The starting design was a 115-residue nanobody set against a helical face of a hemerythrin family protein from Neptuniibacter. All structures and effects on binding described here were computed with a predictive model rather than measured. Residues are numbered sequentially along each chain, not by an antibody scheme.

Target sequence: MTITSELIWQDQQHQTLFQLIDEIKAEQVDLSTFTRLIDYAEHHFSLEELYMQQLNYPDYEAHFQAHNKFRNELLKMLDGHQEYTPELREMLASFLSEWLKRHIFGVDKRLEAYILASERK

Starting nanobody sequence: QVQLVESGGGLVQAGGSLRLSCAASGFTIGNHLAAWYRQAPGKEREWVAAIFGSLGSTKYADSVKGRFTISRDNAKNTVYLQMNSLKPEDTAVYYCYVLSSRFYWGQGTQVTVSA

The predicted pose of the binder on its target:
Amino acid sequence: MTITSELIWQDQQHQTLFQLIDEIKAEQVDLSTFTRLIDYAEHHFSLEELYMQQLNYPDYEAHFQAHNKFRNELLKMLDGHQEYTPELREMLASFLSEWLKRHIFGVDKRLEAYILASERK
Amino acid sequence: QVQLVESGGGLVQAGGSLRLSCAASGFTIGNHLAAWYRQAPGKEREWVAAIFGSLGSTKYADSVKGRFTISRDNAKNTVYLQMNSLKPEDTAVYYCYVLSSRFYWGQGTQVTVSA
């Protein structure tokens, strides 16, 4: 079985994202756990963006705009009147888990399929 | 002491420029989300500009796009907001924000733009 190094790192980062998503579902999760997930998600997005550019990925713009939609929604949710309250915790947990899972099983799968189709080269 | 300290605010005429600085002490900004918010009298605080991630991806509110630039200097542990072509509508207290192990907020710096 041959797996490209780009596919391996994406899969490993997806596993890390799922682990962090599970951690934020705990009832007494503190802010630092959310921050670790947010930082890691942005790290993952940045590496995907660089890799898609290196590939000349045809759907780069649509994928990049999906990442920007995440960033925009996060900034709105963290607006300056928010403290770390139970309400914010619930909003962050719901947003992060649902958005990231949809992204991983949606647009990231399209990138994976593109990589696999080009693997013979 | 753990804090964010804004500086660089002041009174400026419309069309002028100001550069705000936000220096962190007691923690490292690094690649964490950093943002500038502002609050005009009688209004809710609103997001203005943000920088985050290892590549320093930036986003701007529509009202400031093309006029404001956020940047980060990790060697100085500082985030900046360059504000050009200022308008009276930009008058507000500007707050620096960093999302780290806690929400870090500065105490704010006043920007007043006269007609």
């Amino acid at each position: 079985m041959t797996i490209t190094s780009e596919l391996i790192w994406q899969d490993q980062q997806h596993q890390t994202l799922f682990q962090l998503i599970d951690e934020i579902k705990a009832e007494q999760v503190d802010l630092s756990t959310f921050t670790r997930l947010i930082d890691y998600a942005e790290h993952h997005f940045s590496l995907e963006e660089l890799y898609m550019q290196q590939l000349n990925y045809p759907d780069y713009e649509a994928h990049f705009q999906a990442h920007n939609k995440f960033r925009n929604e996060l900034l709105k949710m963290l607006d300056g009147h928010q403290e770390y309250t139970p309400e914010l915790r619930e909003m962050l947990a719901s947003f992060l888990s649902e958005w990231l899972k949809r992204h991983i099983f949606g647009v990231d799968k399209r990138l994976e399929a593109y990589i696999l189709a080009s693997e013979r080269k | 002491q753990v804090q964010l300290v804004e500086s660089g605010g002041g009174l400026v005429q419309a069309g002028g420029s100001l550069r705000l600085s936000c220096a962190a002490s007691g923690f490292t900004i690094g690649n964490h989300l950093a943002a500038w918010y502002r609050q005009a009298p009688g209004k809710e605080r609103e997001w203005v500009a943000a920088i985050f991630g290892s590549l320093g991806s930036t986003k701007y509110a529509d009202s400031v796009k093309g006029r404001f630039t956020i940047s980060r200097d990790n060697a100085k542990n500082t985030v900046y907001l360059q504000m050009n072509s200022l308008k009276p509508e930009d008058t507000a207290v500007y707050y620096c924000y960093v999302l780290s192990s806690r929400f870090y907020w500065g105490q704010g710096t006043q920007v007043t733009v006269s007609a």

Target L75 lay amid binder L33, W47, A50, F52 and K59. In CDR2, F52 also touched target E42 and R71, K59 met R71 and N72, and L55 rested on S46 and L50. CDR1 supplied a hydrogen bond from H32 to target D39, and framework Y37 lay against target D79. In CDR3, L99 covered target L31 and T35, the S100 backbone hydrogen-bonded to T35, and F103 reached target L31, L78, Q82, E83 and L88.

Each mutant carried one edit and was compared with the working design, the best obtained up to that point.

## Mutant 1: F103L

F103L was predicted to be helpful. Of the phenylalanine's target partners, the smaller CDR3 leucine kept only L31 and E83, while in CDR2, S54 and S57 gained hydrogen bonds to target H43 and S46, respectively. Removing the rigid ring may have let the nanobody settle more comfortably. This mutant became the working design.

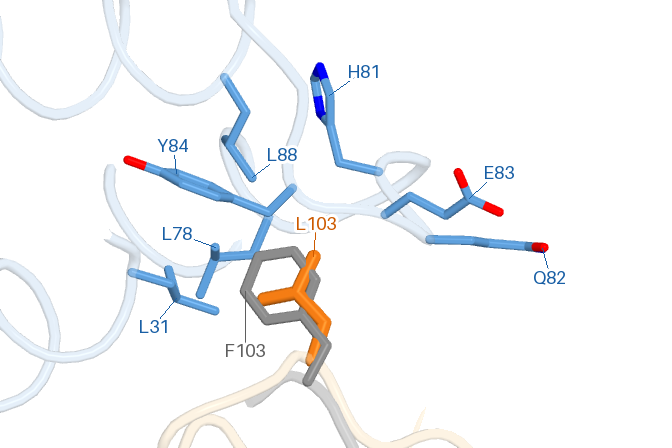
F103L, with the old side chain in gray, the new one in orange and target residues, including L31, Q82 and E83, in blue. Only one of the repeated predictions is pictured each time, with dashes for its possible hydrogen bonds; the text follows the consensus of the predictions, so the two can differ.

## Mutant 2: L103M

L103M was predicted to be harmless, with no real gain. Methionine retained target L31 and E83 and extended to Q82, Y84 and L88. A flexible aliphatic chain evidently suited the site, but the wider reach added nothing, and leucine stayed.

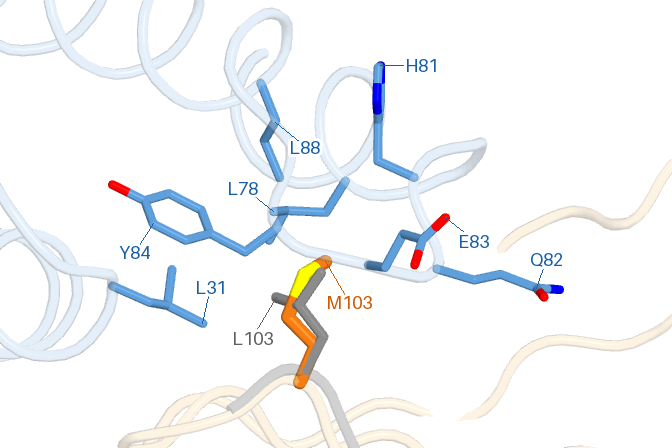
L103M beside target L31, Q82, E83, Y84 and L88.

## Mutant 3: G53D

In CDR2, G53D left predicted binding about the same. Glycine had only grazed target E42, whereas aspartate hydrogen-bonded to S46. Binder L55 picked up target L47, but S54 lost its bond to H43. These changes may have cancelled out, and the edit was not kept.

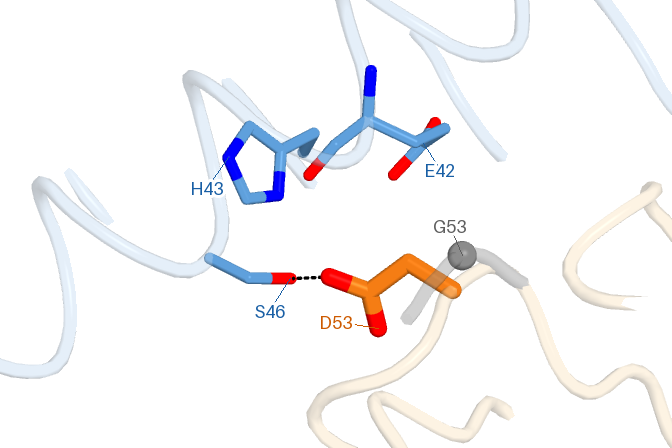
G53D near target E42, H43 and S46.

## Mutant 4: L99G

L99G was predicted to be very harmful. The CDR3 leucine had rested against target L31, while glycine merely skimmed T35 and D39. Binder S54 and S57 also lost their bonds to target H43 and S46. Removing the side chain probably cost the loop a hydrophobic anchor.

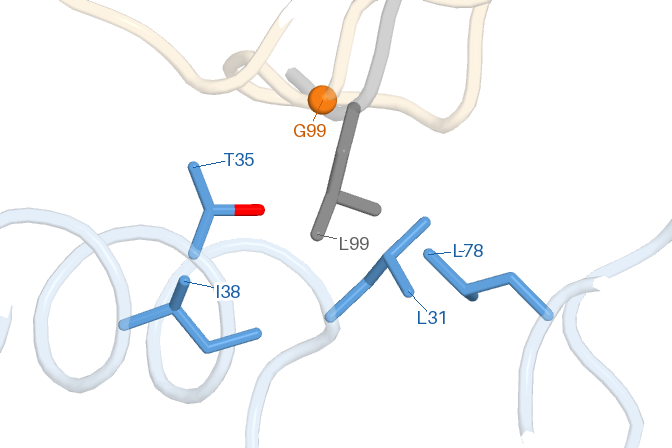
L99G with target L31, T35, I38 and L78.

## Mutant 5: H32N

The CDR1 edit H32N proved harmless in the prediction but was not adopted. Asparagine lay against target T35, giving up the histidine's hydrogen bond to D39. Among other small rearrangements, binder S54 traded its bond to target H43 for a backbone bond to D39, which may have compensated.

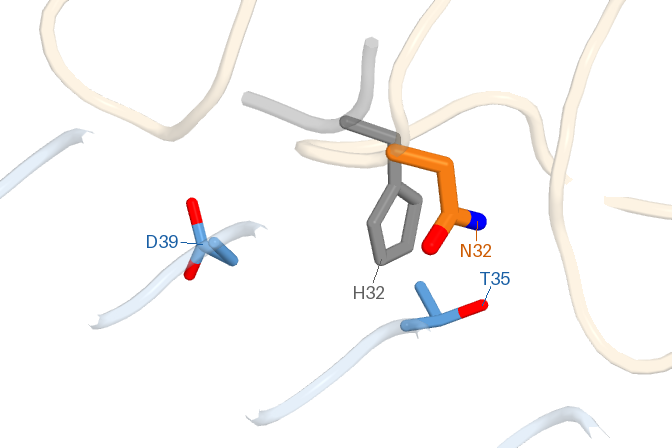
H32N beside target T35 and D39.

## Mutant 6: F52Y

Adding a hydroxyl through F52Y was predicted to be harmful. The CDR2 phenylalanine had touched target E42, R71 and L75. Tyrosine kept E42 and R71 and hydrogen-bonded to the latter, but lost L75. The new polar bond apparently did not repay the lost nonpolar contact.

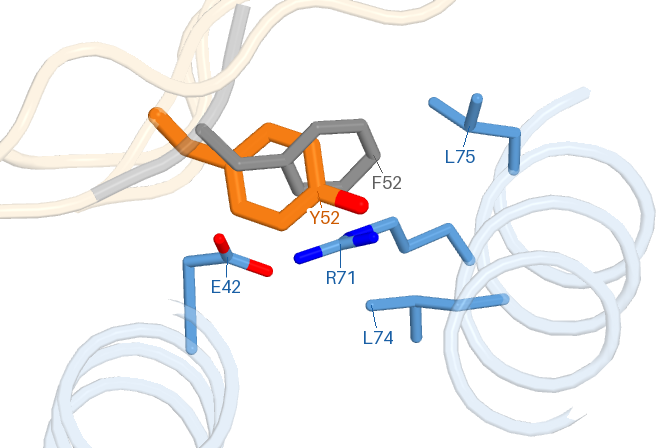
F52Y among target E42, R71, L74 and L75.

## Mutant 7: S57E

For S57E, the predicted effect was neutral. The CDR2 serine's hydrogen bond to target S46 gave way to glutamate contacts with F64 and R71, close to the like charge of E49. Repulsion and the lost bond may have offset the new packing. Serine was retained.

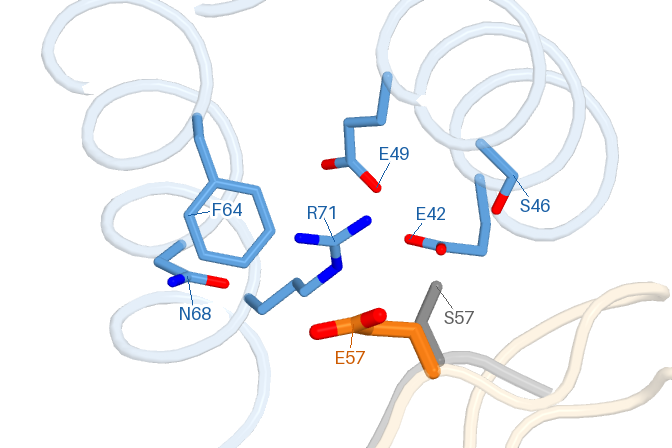
S57E with target S46, E49, F64 and R71.

## Mutant 8: L99T

L99T was predicted to be highly harmful. Threonine lost the leucine's contact with target L31 and only brushed T35 and L78, although binder H32 gained contact with T35. This shorter, partly polar side chain seemed unable to span the gap to the target's hydrophobic surface.

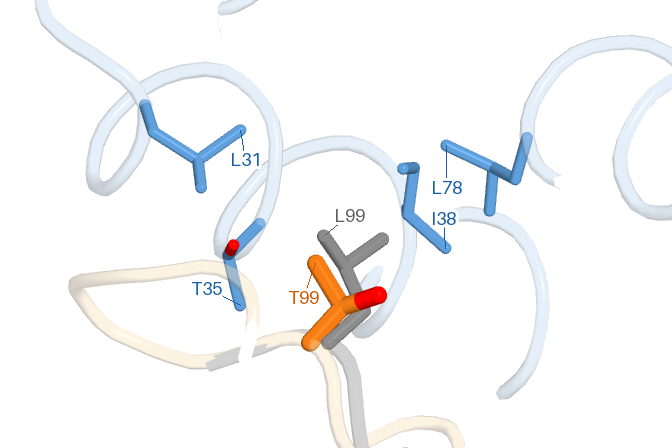
L99T with target L31, T35, I38 and L78.

## Mutant 9: L99D

A large, harmful effect was predicted for L99D. Aspartate hydrogen-bonded to target T35 and Y84 instead of covering L31, and the nanobody shifted position. Binder L103 also lost target L31, and S54 lost H43. A charged group was probably a poor substitute for leucine here, even with polar partners available.

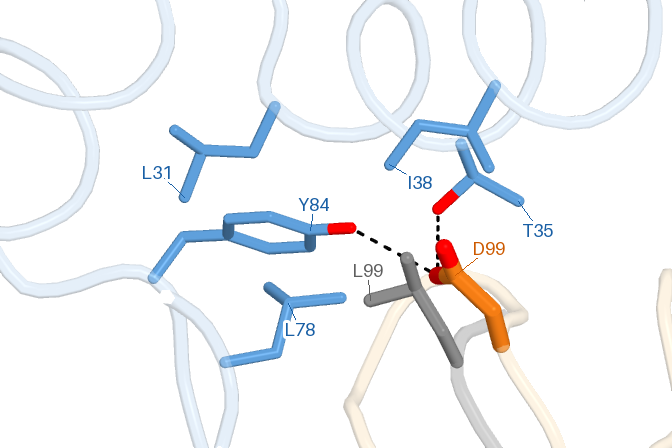
L99D near target L31, T35 and Y84.

## Mutant 10: L99S

L99S, too, was predicted to be severely harmful. The mutant could not be placed reliably on the target, so its contacts could not be interpreted. The result agreed with the other edits at this position, all of which removed the nonpolar bulk that had met target L31.

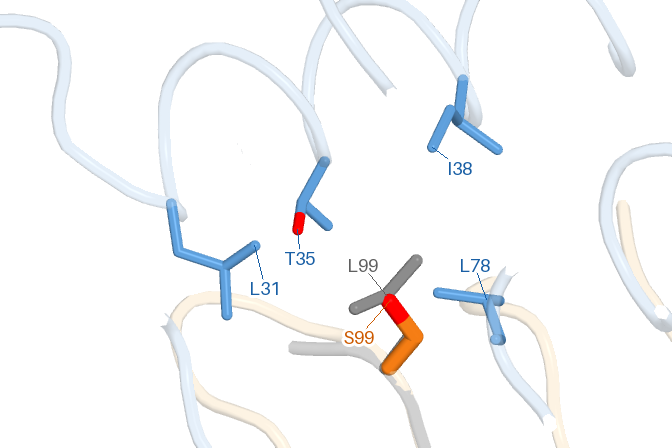
L99S laid onto the working design's pose, with target L31, T35, I38 and L78.

## Mutant 11: L33N

In CDR1, L33N was predicted to be harmful. Leucine had sat against target L74 and L75, while asparagine made only glancing contact with I38, D39, E42 and L74. Binder S54 and S57 lost their bonds to target H43 and S46. The short amide may have lacked the reach to meet L75.

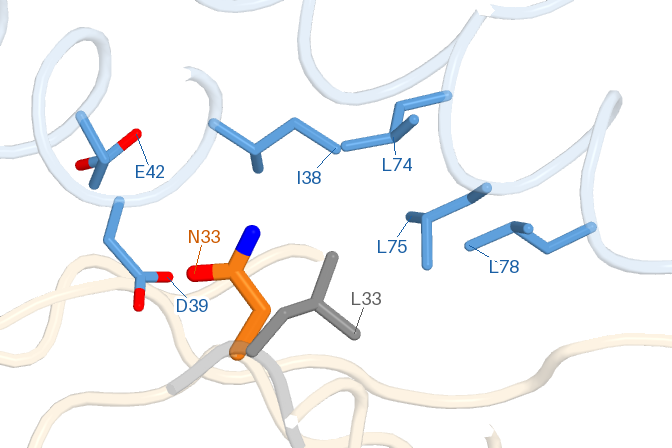
L33N amid target I38, D39, E42, L74 and L75.

## Mutant 12: S54K

S54K made little difference to predicted binding and was set aside. The CDR2 serine's hydrogen bond to target H43 disappeared, and lysine found no consistent partner, while binder W47 gained a bond to target N72. The H43 bond therefore appeared dispensable.

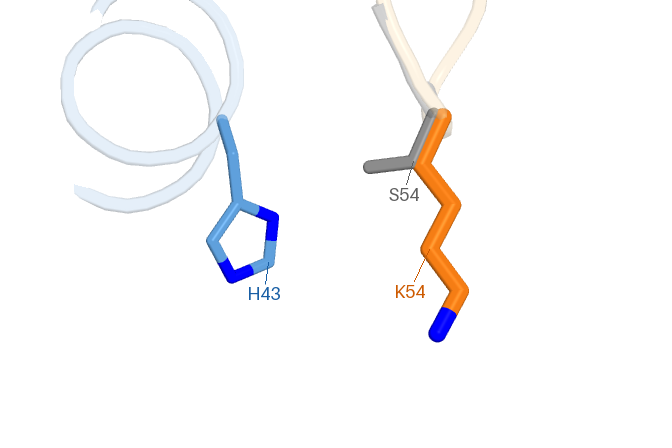
S54K beside target H43.

## Mutant 13: L103Y

L103Y was predicted to be strongly harmful. Tyrosine kept the leucine's contacts with target L31 and E83 and added Q82, but framework W105 of the binder lost Q82. A ring may have crowded this corner, since both aromatic residues tried here trailed leucine while methionine matched it. The contacts did not fully explain the size of the loss.

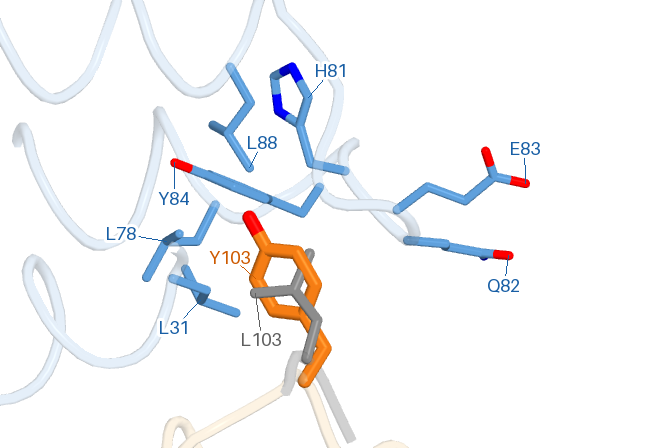
L103Y with target L31, Q82 and E83.

## Mutant 14: K59R

The CDR2 edit K59R was predicted to be helpful. Lysine had lain against target R71 and N72. Arginine kept R71, reached N68 and hydrogen-bonded to N72, which binder W47 now touched as well. The longer side chain and its flat, donor-rich guanidinium probably suited these asparagines better. The edit joined F103L in the working design.

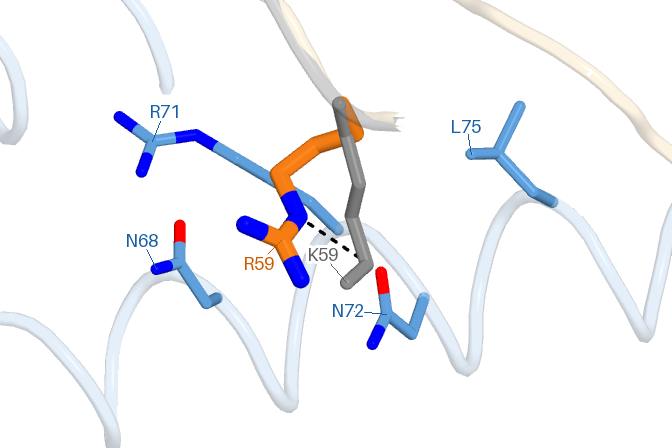
K59R along target N68, R71, N72 and L75.

## Mutant 15: F52Y

Tried with R59 in place, F52Y was again predicted to be harmful. Tyrosine now kept only target E42, losing both R71 and L75, and binder W47 lost target N72. The loss of L75 in both backgrounds suggested that the hydroxyl kept the ring from seating against it.

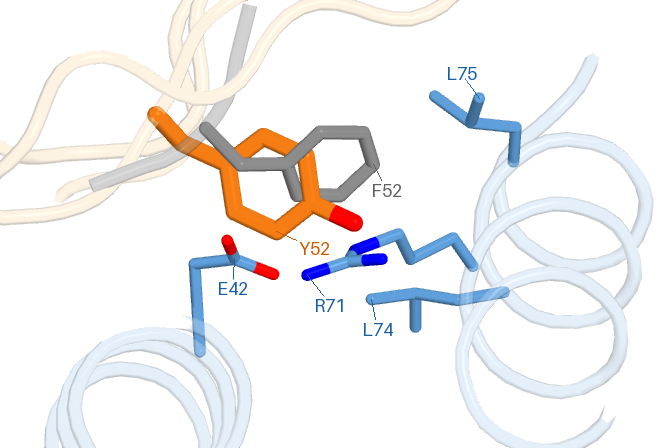
F52Y in the R59 background, with target E42, R71, L74 and L75.

## Mutant 16: L33Q

L33Q was predicted to be harmless, though not an improvement, and leucine was kept. Glutamine replaced firm contact with target L74 and L75 by light touches on those residues, D39 and L78. Binder R45 gained hydrogen bonds to the target backbone at L78 and D79, and L99 reached target I38. These gains, along with a longer reach than asparagine's, may explain why this amide was tolerated.

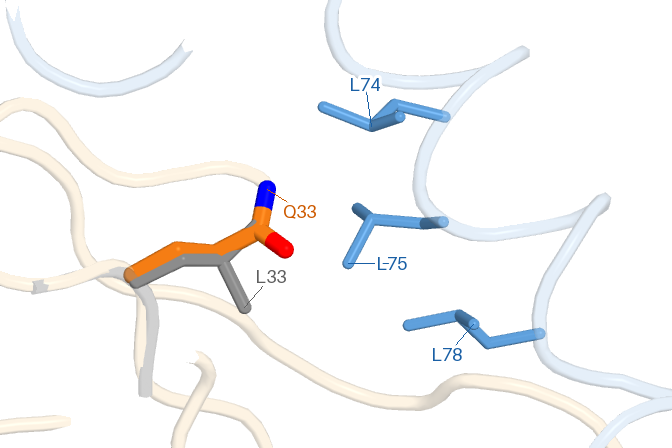
L33Q beside target L74, L75 and L78.

## Mutant 17: S57Y

The prediction for S57Y was markedly harmful. Serine had by now been hydrogen-bonded to target E42 and S46. Tyrosine instead lay against F64 and R71 and bonded to N68, while binder W47 lost target N72. Because glutamate had given up the S46 bond harmlessly, the ring's bulk near binder R59 was a likelier cause than that loss alone.

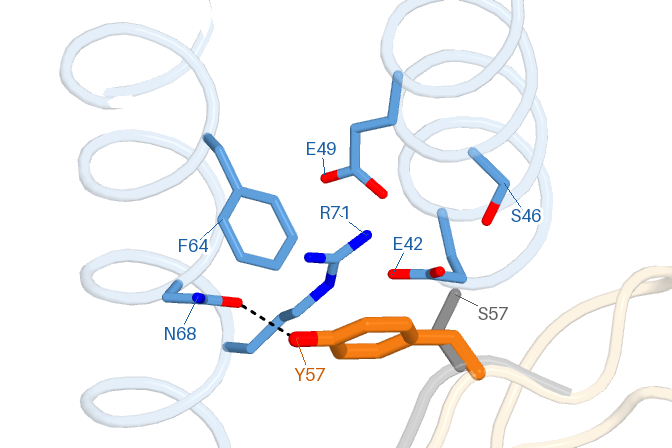
S57Y with target E42, S46, F64, N68 and R71.

## Mutant 18: S101L

Predicted binding was essentially unchanged by S101L. The CDR3 serine had barely reached target L31 and S32, and leucine made fuller contact with S32. Covering a small polar residue presumably offered little hydrophobic benefit, and the edit was not carried forward.

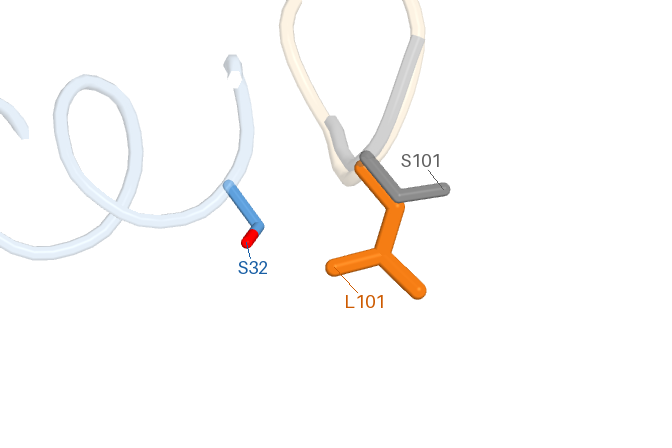
S101L beside target S32.

## Mutant 19: Y97F

Y97F, at the base of CDR3, was predicted to be helpful and was kept. Both rings rested against target L78, but with phenylalanine, binder R45 formed a salt bridge with target D79 and L103 gained Q82. Removing the hydroxyl may have made the ring a better neighbor for L78 and let the nearby framework sit closer.

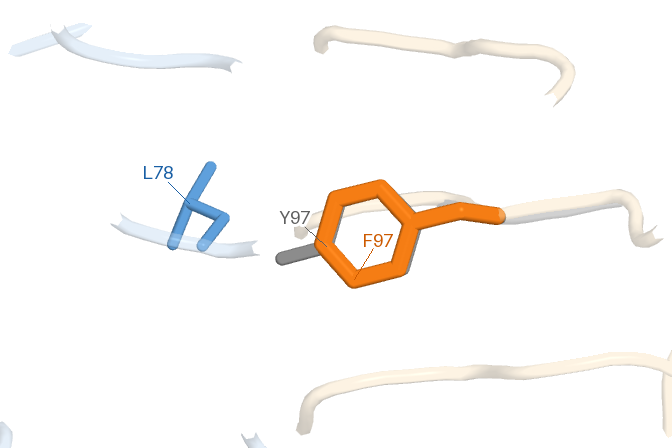
Y97F against target L78.

## The resulting design

The best design combined F103L, K59R and Y97F. It was predicted to bind far better than the starting nanobody, and its interface was modelled with confidence.

Final nanobody sequence: QVQLVESGGGLVQAGGSLRLSCAASGFTIGNHLAAWYRQAPGKEREWVAAIFGSLGSTRYADSVKGRFTISRDNAKNTVYLQMNSLKPEDTAVYYCFVLSSRLYWGQGTQVTVSA

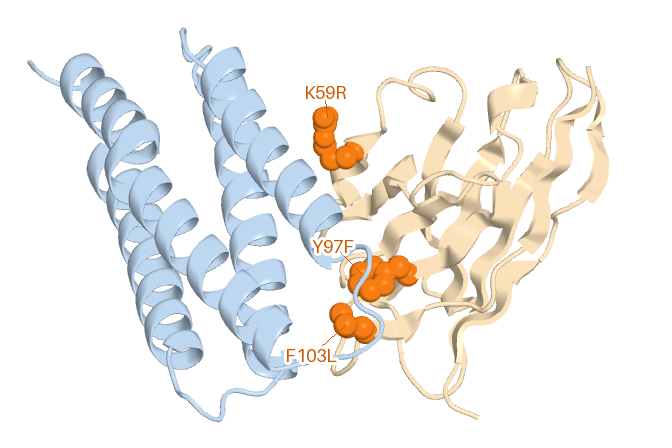
The final complex, with the target in pale blue, the binder in pale orange and the side chains that differ from the start as orange spheres.

## What the target favors

The predictions favored nonpolar cover for target L31, L75 and L78. Binder position 99, against L31 and L78, was the most sensitive: it needed leucine, and every small or polar replacement was very harmful. Position 103 preferred an aliphatic leucine or methionine to an aromatic ring. Positions 52 and 97, against target L75 and L78 respectively, favored phenylalanine over tyrosine. Position 33 accepted leucine or glutamine, but not the shorter asparagine.

Around this core, arginine was preferred to lysine at binder position 59, facing target N68, R71 and N72. The untested framework residues Y37, R45, W47 and W105 lined the target from N72 to Q82, including the salt bridge to D79. Position 57 took serine or glutamate, while the edits at 32, 53, 54 and 101 changed little.

The predictions argued against shrinking L99, placing tyrosine at 52, 57 or 103, and trading contact with the target's leucines for new hydrogen bonds.